# Side-chain replacements in a minibinder against beta-lactamase

The target was a beta-lactamase from Bacteroidota.

Target sequence: MKKINLFFVFFIVFCFYSKAQTADDSLLNFIATHKSNSSIYLLQNDTLVAHLNENKMMPLASTVKIFVAIEFAKQVAKQIISEADMVALTDLEKYYLPNTDGNAHPNWITYEKKLGHLINDSVQLLDVARGMIMFSSNANTEFLMEVLGIDNIKNNIALLGIKNHTAIFPLVASLFMYQNPKNKNEDKVLKGINRLSDEQYCRFIYDMHKALTFDTLLKSKFRPQDLSMKMQKMWSDKLPSSTTKEYVRICTILNNRAFFDEDTYAVLSSVLETLTENPANKKWLKHAGTKGGSTAWVLTKALYATTQQGNKIEIAYFFNNLTLQQNNMLQGWMNSFEIALLSDNNFRKKVALQVN

Starting binder sequence: ETMLFVFSYTSDGDDDDGDDDFFSDKVFIEAKNLKEAFRKFEEMYNSVKDQLVPRNQRVQEKMLKLLKEGKKTPNFLWGYGFRI

The two are predicted to dock like this:
Amino acid sequence: MKKINLFFVFFIVFCFYSKAQTADDSLLNFIATHKSNSSIYLLQNDTLVAHLNENKMMPLASTVKIFVAIEFAKQVAKQIISEADMVALTDLEKYYLPNTDGNAHPNWITYEKKLGHLINDSVQLLDVARGMIMFSSNANTEFLMEVLGIDNIKNNIALLGIKNHTAIFPLVASLFMYQNPKNKNEDKVLKGINRLSDEQYCRFIYDMHKALTFDTLLKSKFRPQDLSMKMQKMWSDKLPSSTTKEYVRICTILNNRAFFDEDTYAVLSSVLETLTENPANKKWLKHAGTKGGSTAWVLTKALYATTQQGNKIEIAYFFNNLTLQQNNMLQGWMNSFEIALLSDNNFRKKVALQVN
Amino acid sequence: ETMLFVFSYTSDGDDDDGDDDFFSDKVFIEAKNLKEAFRKFEEMYNSVKDQLVPRNQRVQEKMLKLLKEGKKTPNFLWGYGFRI
Repeated sequence: MKKINLFFVFFIVFCFYSKAQTADDSLLNFIATHKSNSSIYLLQNDTLVAHLNENKMMPLASTVKIFVAIEFAKQVAKQIISEADMVALTDLEKYYLPNTDGNAHPNWITYEKKLGHLINDSVQLLDVARGMIMFSSNANTEFLMEVLGIDNIKNNIALLGIKNHTAIFPLVASLFMYQNPKNKNEDKVLKGINRLSDEQYCRFIYDMHKALTFDTLLKSKFRPQDLSMKMQKMWSDKLPSSTTKEYVRICTILNNRAFFDEDTYAVLSSVLETLTENPANKKWLKHAGTKGGSTAWVLTKALYATTQQGNKIEIAYFFNNLTLQQNNMLQGWMNSFEIALLSDNNFRKKVALQVN
Repeated sequence: ETMLFVFSYTSDGDDDDGDDDFFSDKVFIEAKNLKEAFRKFEEMYNSVKDQLVPRNQRVQEKMLKLLKEGKKTPNFLWGYGFRI
């Protein structure tokens, strides 16, 4: 008795041809499906459009550099410092840790050379401030913190009515707290750091920043290999922190141009609003300013714009505890997301429906 | 023991997109060494490439080609990932 098992399996192959999700929709979908990792706050013409976790304290990374730009503009407007003051590249180099900033500082130097802005290996102080914002140069930031005074920078938090912000401190110097060159027990080292008060934490960083200014041997001892991923995670979590609601308040002050005097806003525009120096952007934007930040786990953005038609938009959106793949994908989508937020009323309505 | 690799490509605004004066594309990979970092970067790219915008596809393919060839250029660098 021969059993013939002829299974005629009719595979009905359904070919589903769907449109690839656009980059702006992909980022919005990420926020909607990862709400615990995400915060967003969006104003249009002083009206709240969208909010999610807007009071959650989150690490800012480089987005905090907006406060350095504010103090720079205030001191220039008061004639305490001059935009035209020459800064030797070697003075910036004191704060540069090679291979730690994704080449932001070297790329900025190449950019300034291409534009013919170097004179005897020096640049204008204005170019240093622009490099801090456009390229996110950490060396330029650390240098400006020394020139402007860290306490003067921090005093702007209260001046602007910002209530939920941790202390601002030198970012490059903070990396030195997390080195483990003798391969000590990591959990013990991290417990020691975590026991510090906020005042003690900032004090060690300020002392390290001063050491970088005056002791060239300290920089030469820094090795990125001495910071494990676990050490870097705590460093990232303890960066200066605030909320998307607070950073939209800052964006509103910058966009409205009514809080500071005209001379201060002129300098702020030259530092923060380089986006509208491009004629293609100027066609539809009267002005726009932005600063973003990232670590391996953090991605942040604050942005403000006024269109030529007078439409005002202020947004901040922050992520933390990202996987590396999530971070890599989100960074690729941000530009399209921001363009859609600025230009498409239907997209803003979609954002409100998915995040509110 | 792993390290954070950052693969960075920087354009001076001559790309097909036209209106950018400047951009940078970065990819973060956790790996033990460069050989493993390249393999992981290639695997990640192949798994997500259809979700990337066209500029990022072209740039990441360019980075992977340069890594395969062992080339460094002024536009393409890599290092440890202490980005702020």

Every structure and binding effect described here was computed, and none was measured.

## L77I

Leu77, on the binder's third strand, rested against the target's Asn103. With L77I, the predicted interaction was undisturbed. Isoleucine met the same residue, suggesting that the branching of this side chain mattered little. The starting binder remained the best design so far.

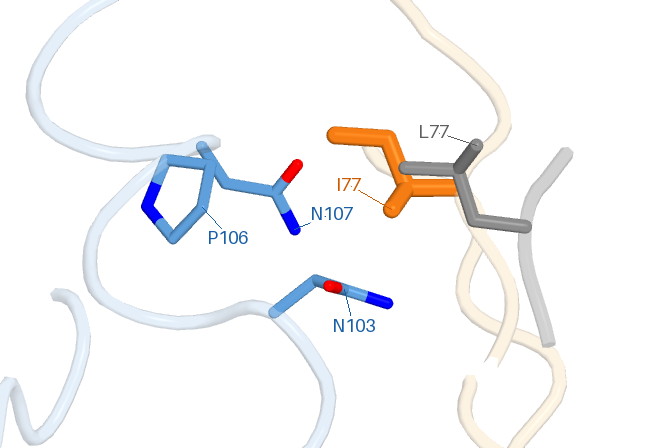
L77I beside target Asn103, Pro106 and Asn107, with the old side chain gray, the new one orange and target residues blue. In every panel, a dashed line is a polar contact in that particular model; the text counts only contacts that most of the models share.

## D12F+L77S

The binder's loop residue Asp12 formed a salt bridge with target Lys114, while Leu77 touched target Asn103. In the D12F+L77S mutant, predicted binding was enhanced.

Phe12 lay against the target's Asn107, Thr110 and Lys114, and Ser77 still reached Asn103. Polar side chains have carbon-rich stretches that a ring can cover, which may have outweighed the lost charge pair, though neither replacement was tested alone. Both were carried forward.

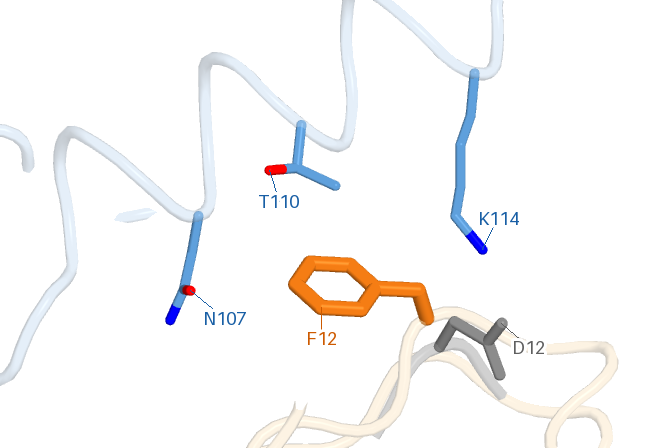
D12F with target Asn107, Thr110 and Lys114.

## M44F

Met44, on the binder's first helix, leaned on target Asn328. The M44F variant was predicted to bind the target far better.

Phe44 spanned Gln325, Asn328 and Met329 on a target helix. Elsewhere, binder Ser77 and Tyr80 gained hydrogen bonds to target Asn103 and Asn99, respectively. A broad, rigid ring probably fitted this surface better than flexible methionine did. This became the best design so far.

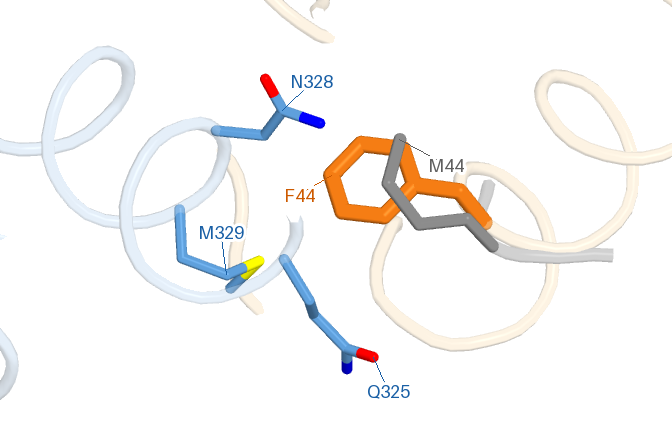
M44F with target Gln325, Asn328 and Met329.

## F12Q+F22W

In the binder's loop, Phe12 now covered target Asn107, Thr110, Tyr111, Lys114 and Phe135, the last of which also touched binder Phe22. F12Q+F22W was neutral for predicted binding.

The contacts nevertheless shifted considerably. Gln12 met only target Met134, and binder Asp14 lost its salt bridge to target Lys114. Trp22 settled into a different target patch, among Leu275, Leu285, Leu303 and Leu342, with hydrogen bonds to Asn335 and Glu338. Gains there may have offset the losses around position 12. The pair was not kept.

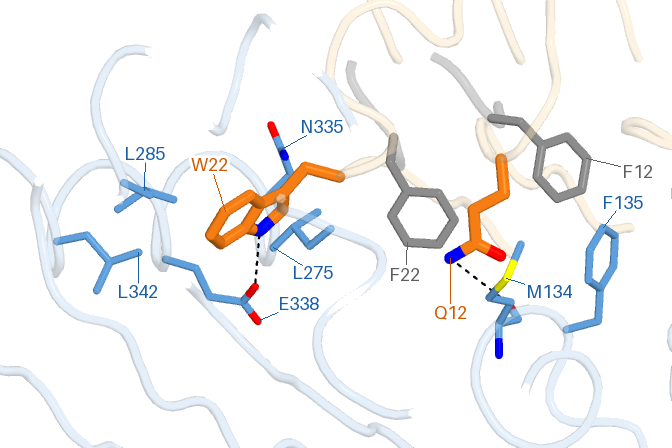
F12Q+F22W, with the old binder laid onto the new pose, near target Met134, Phe135, Leu275, Leu285, Asn335, Glu338 and Leu342.

## Q51F

Gln51, on the binder's first helix, contacted target Met329 and made a backbone hydrogen bond to target Trp333. When Q51F went into the binder, predicted affinity fell sharply.

The backbone bond survived, but the Met329 contact did not. The stiff ring apparently could not lie where the slimmer glutamine had, and Gln51 was retained.

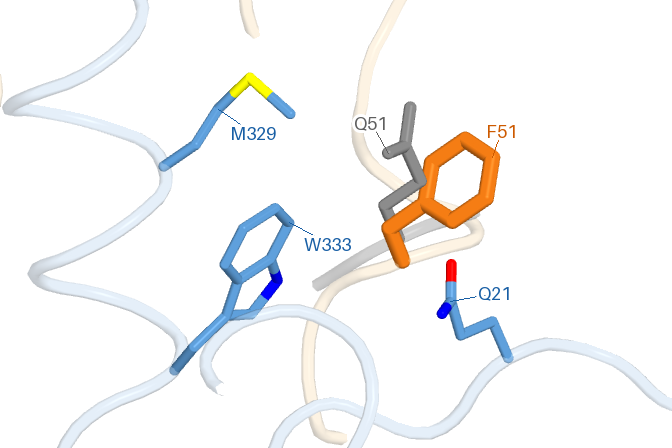
Q51F with target Gln21, Met329 and Trp333.

## F12G

This design returned to binder Phe12, whose ring covered the target helix around Tyr111 and reached Phe135. Due to F12G, the modelled interaction was severely undermined.

Glycine only grazed target Tyr111 and Lys114. With no side chain, it probably left the patch uncovered, and it may also have loosened the loop. Phe12 stayed.

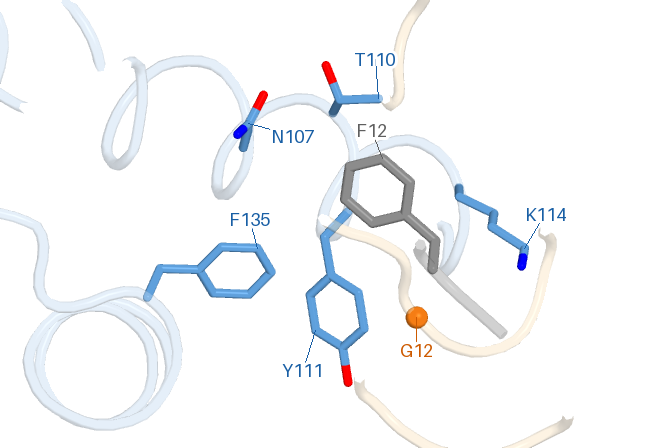
F12G with target Asn107, Thr110, Tyr111, Lys114 and Phe135.

## E30R

Glu30, on the binder's second strand, sat against target Met229. In the E30R mutant, computed binding was greatly diminished.

Arginine still touched Met229, so the contacts did not explain the drop. Reversing the charge may have upset the wider electrostatic balance. The replacement was dropped.

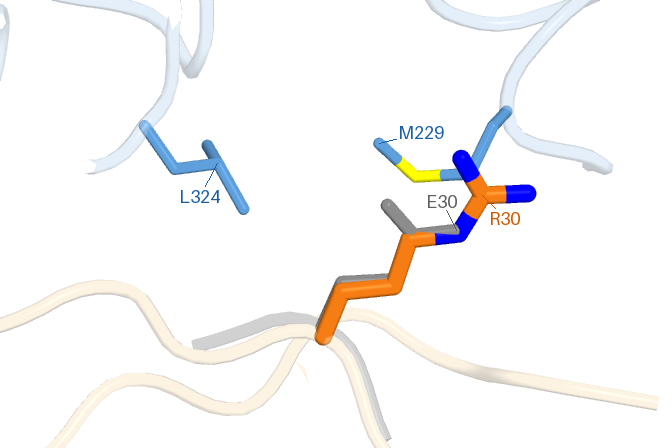
E30R with target Met229 and Leu324.

## L52Y

Leu52, in the loop after the binder's first helix, was another neighbor of target Met329. The L52Y variant was predicted to bind far worse.

Tyrosine lay against target Gly332 and Trp333 instead, and binder Gln51 also lost touch with Met329. The larger side chain likely disrupted the snug cluster around that methionine. Leu52 was kept.

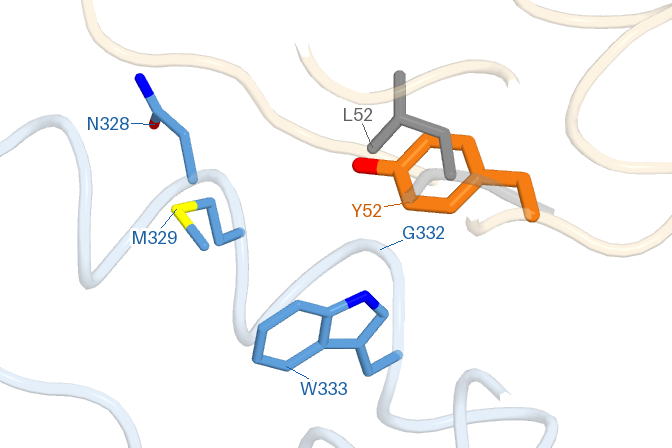
L52Y with target Asn328, Met329, Gly332 and Trp333.

## F44L

Phe44 on the binder's helix bridged target Gln325, Asn328 and Met329. F44L was strongly unfavorable for predicted binding.

Leucine held on to Gln325 and Asn328 but missed Met329, which methionine had also missed. All three side chains tried here were hydrophobic, so the ring's reach and shape seemed to make the difference. Phe44 remained.

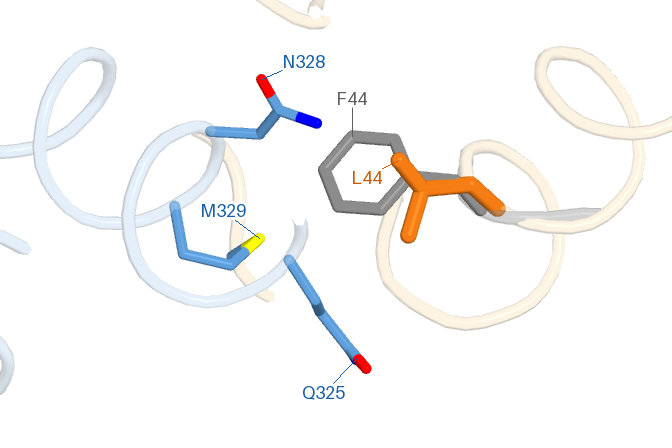
F44L with target Gln325, Asn328 and Met329.

## F22P+P74G

Both positions lay in binder loops, where Phe22 met target Phe135 and Pro74 just brushed target Asn107. When F22P+P74G was introduced, predicted affinity fell.

Pro22 made no lasting contact with the target, while Gly74 stayed as peripheral as proline had been. Losing the Phe135 contact was a plausible cause, but both replacements also altered backbone flexibility, and their effects could not be separated. Neither was kept.

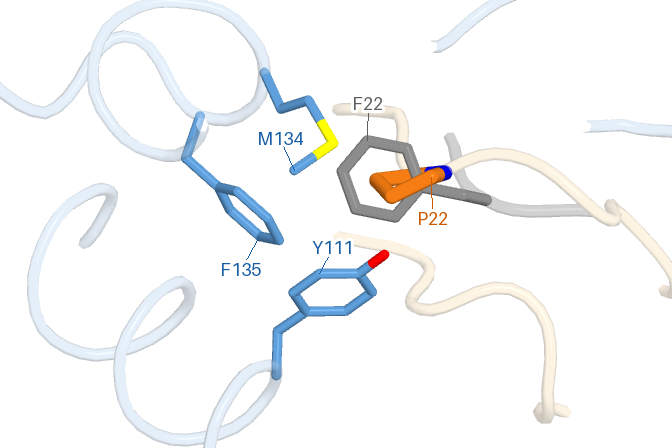
F22P with target Tyr111, Met134 and Phe135.

## V27E+I29A

On the binder's second strand, Val27 and Ile29 made only glancing contact with target Asn328 and Leu324, respectively. Due to V27E+I29A, the predicted interaction was badly undermined.

Glu27 actually made fuller contact with Asn328, and Ala29 remained marginal, so these contacts offered little explanation. Alternate residues on a strand point the same way, and this hydrophobic pair may have supported the binder's own fold. Both original residues stayed.

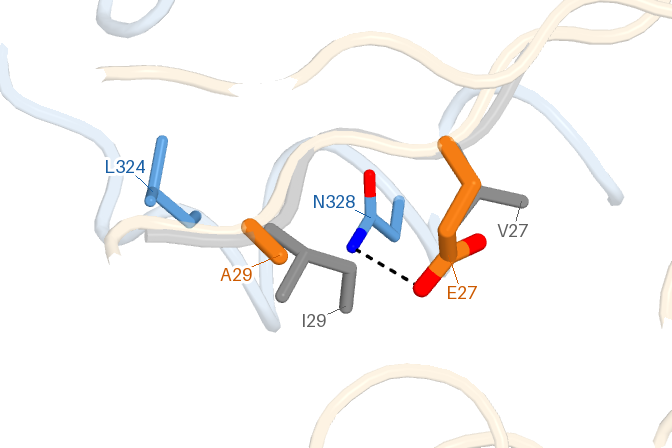
V27E+I29A with target Leu324 and Asn328.

## I84S

Ile84, at the binder's C-terminus, nestled among target Ala61, Ser62, Asn138, Leu171 and Trp235. In the I84S mutant, modelled binding was diminished.

Serine preserved the backbone hydrogen bonds to target Ser62 and Ser294 and added a hydrogen bond to Asn138, but the nonpolar contacts vanished. The new bond apparently could not make up for emptying a partly hydrophobic pocket. Ile84 was retained.

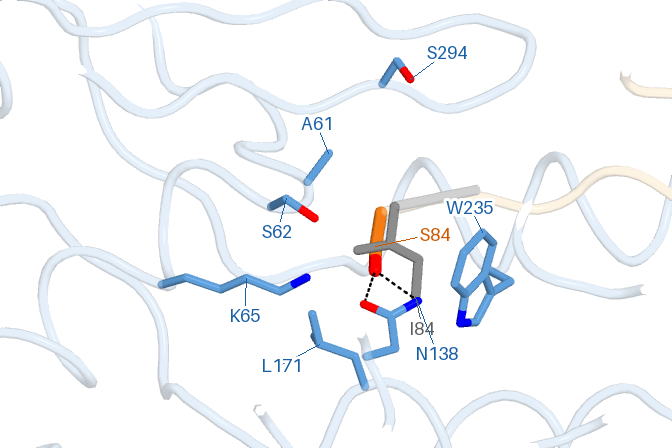
I84S with target Ala61, Ser62, Asn138, Leu171, Trp235 and Ser294.

## F12W+R83A

Binder Phe12 occupied the patch around target Tyr111, and Arg83, in the binder's terminal loop, shared a backbone hydrogen bond with target Thr100. F12W+R83A was neutral for computed binding.

Tryptophan touched the same residues as phenylalanine, and alanine kept the backbone bond. Unless opposing effects cancelled, position 12 accepted either ring and the arginine side chain contributed little. The best design so far was unchanged.

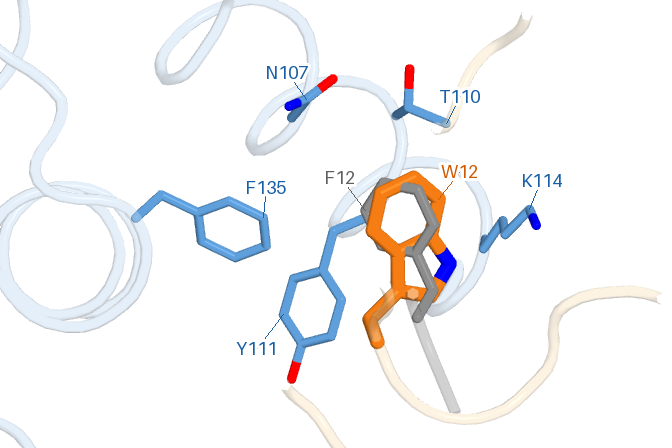
F12W with target Asn107, Thr110, Tyr111, Lys114 and Phe135.

## R83V

Binder Arg83, linked through its backbone to target Thr100, was next replaced alone. When R83V went into the binder, predicted affinity rose.

Val83 kept that link and added a backbone hydrogen bond to target Asn138. Valine branches close to the main chain and favors extended conformations, so it may have helped by positioning the backbone. This became the best design so far.

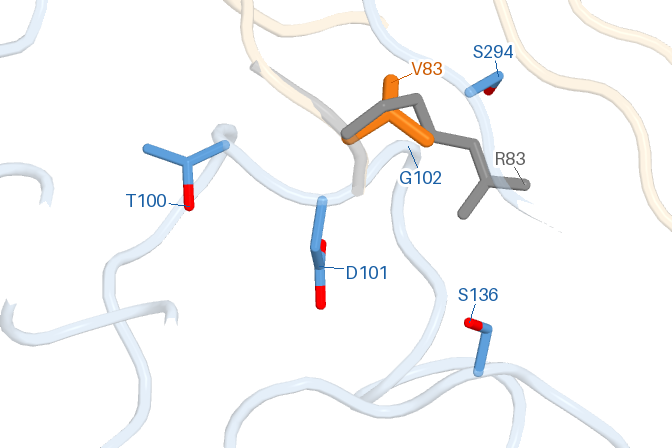
R83V with target Thr100, Asp101, Gly102, Ser136 and Ser294.

## F22L

The binder's loop residue Phe22 rested on target Phe135. With F22L, the predicted interaction was undisturbed.

Leucine maintained the contact, suggesting that a nonpolar side chain could serve here without being aromatic. The replacement was not carried forward.

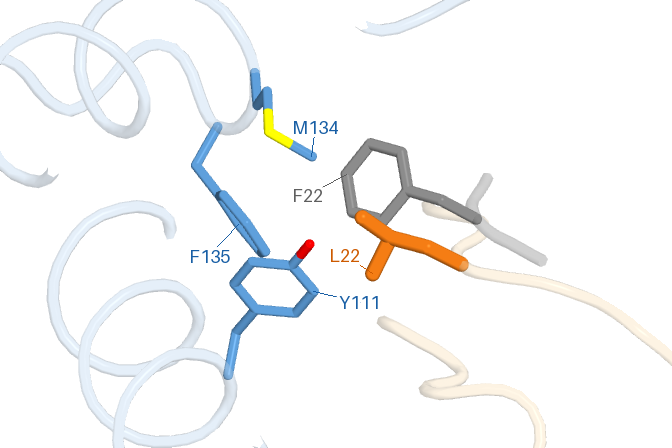
F22L with target Tyr111, Met134 and Phe135.

## The resulting design

The best design overall carried D12F+M44F+L77S+R83V. It was predicted to bind far better than the starting binder, and its interface was modelled with confidence.

Final binder sequence: ETMLFVFSYTSFGDDDDGDDDFFSDKVFIEAKNLKEAFRKFEEFYNSVKDQLVPRNQRVQEKMLKLLKEGKKTPNFSWGYGFVI

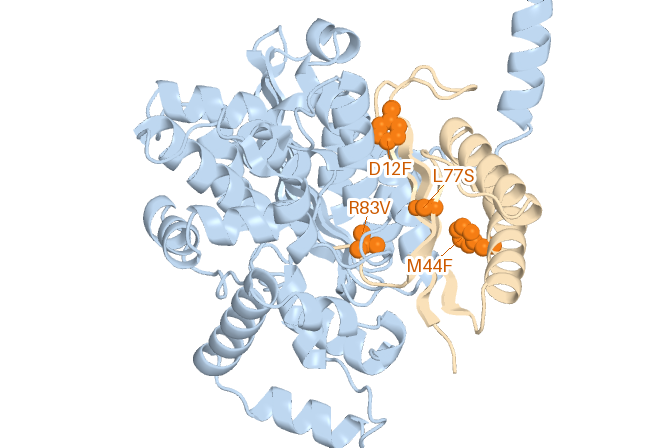
The whole final complex, with the target pale blue, the binder pale orange and the side chains that differ from the start as orange spheres.

## What this target wants from a binder

The predictions favored a close fit around the target's Met329. Binder position 44 did best with phenylalanine, with Val48, Gln51 and Leu52 completing the cluster. Rings were no general remedy, since phenylalanine at 51 and tyrosine at 52 each lost Met329 and fared far worse.

In the binder's loop, the predictions favored an aromatic residue at 12 to cover the target patch around Tyr111. Glutamine was tolerated there in a design where Trp22 found other contacts. At binder position 22, leucine served about as well as phenylalanine.

At the binder's tail, the models preferred valine to arginine at 83 and hydrophobic isoleucine to serine at 84, with both backbones hydrogen-bonded to the target. Binder Phe28 and Phe82 also made broad contacts but were never varied, and position 77 appeared permissive.

The predictions argued against glycine at binder position 12, arginine at 30 and leucine at 44, and against the pairs F22P+P74G and V27E+I29A. That last pair suggested that residues on the fringe of the interface can still matter a great deal.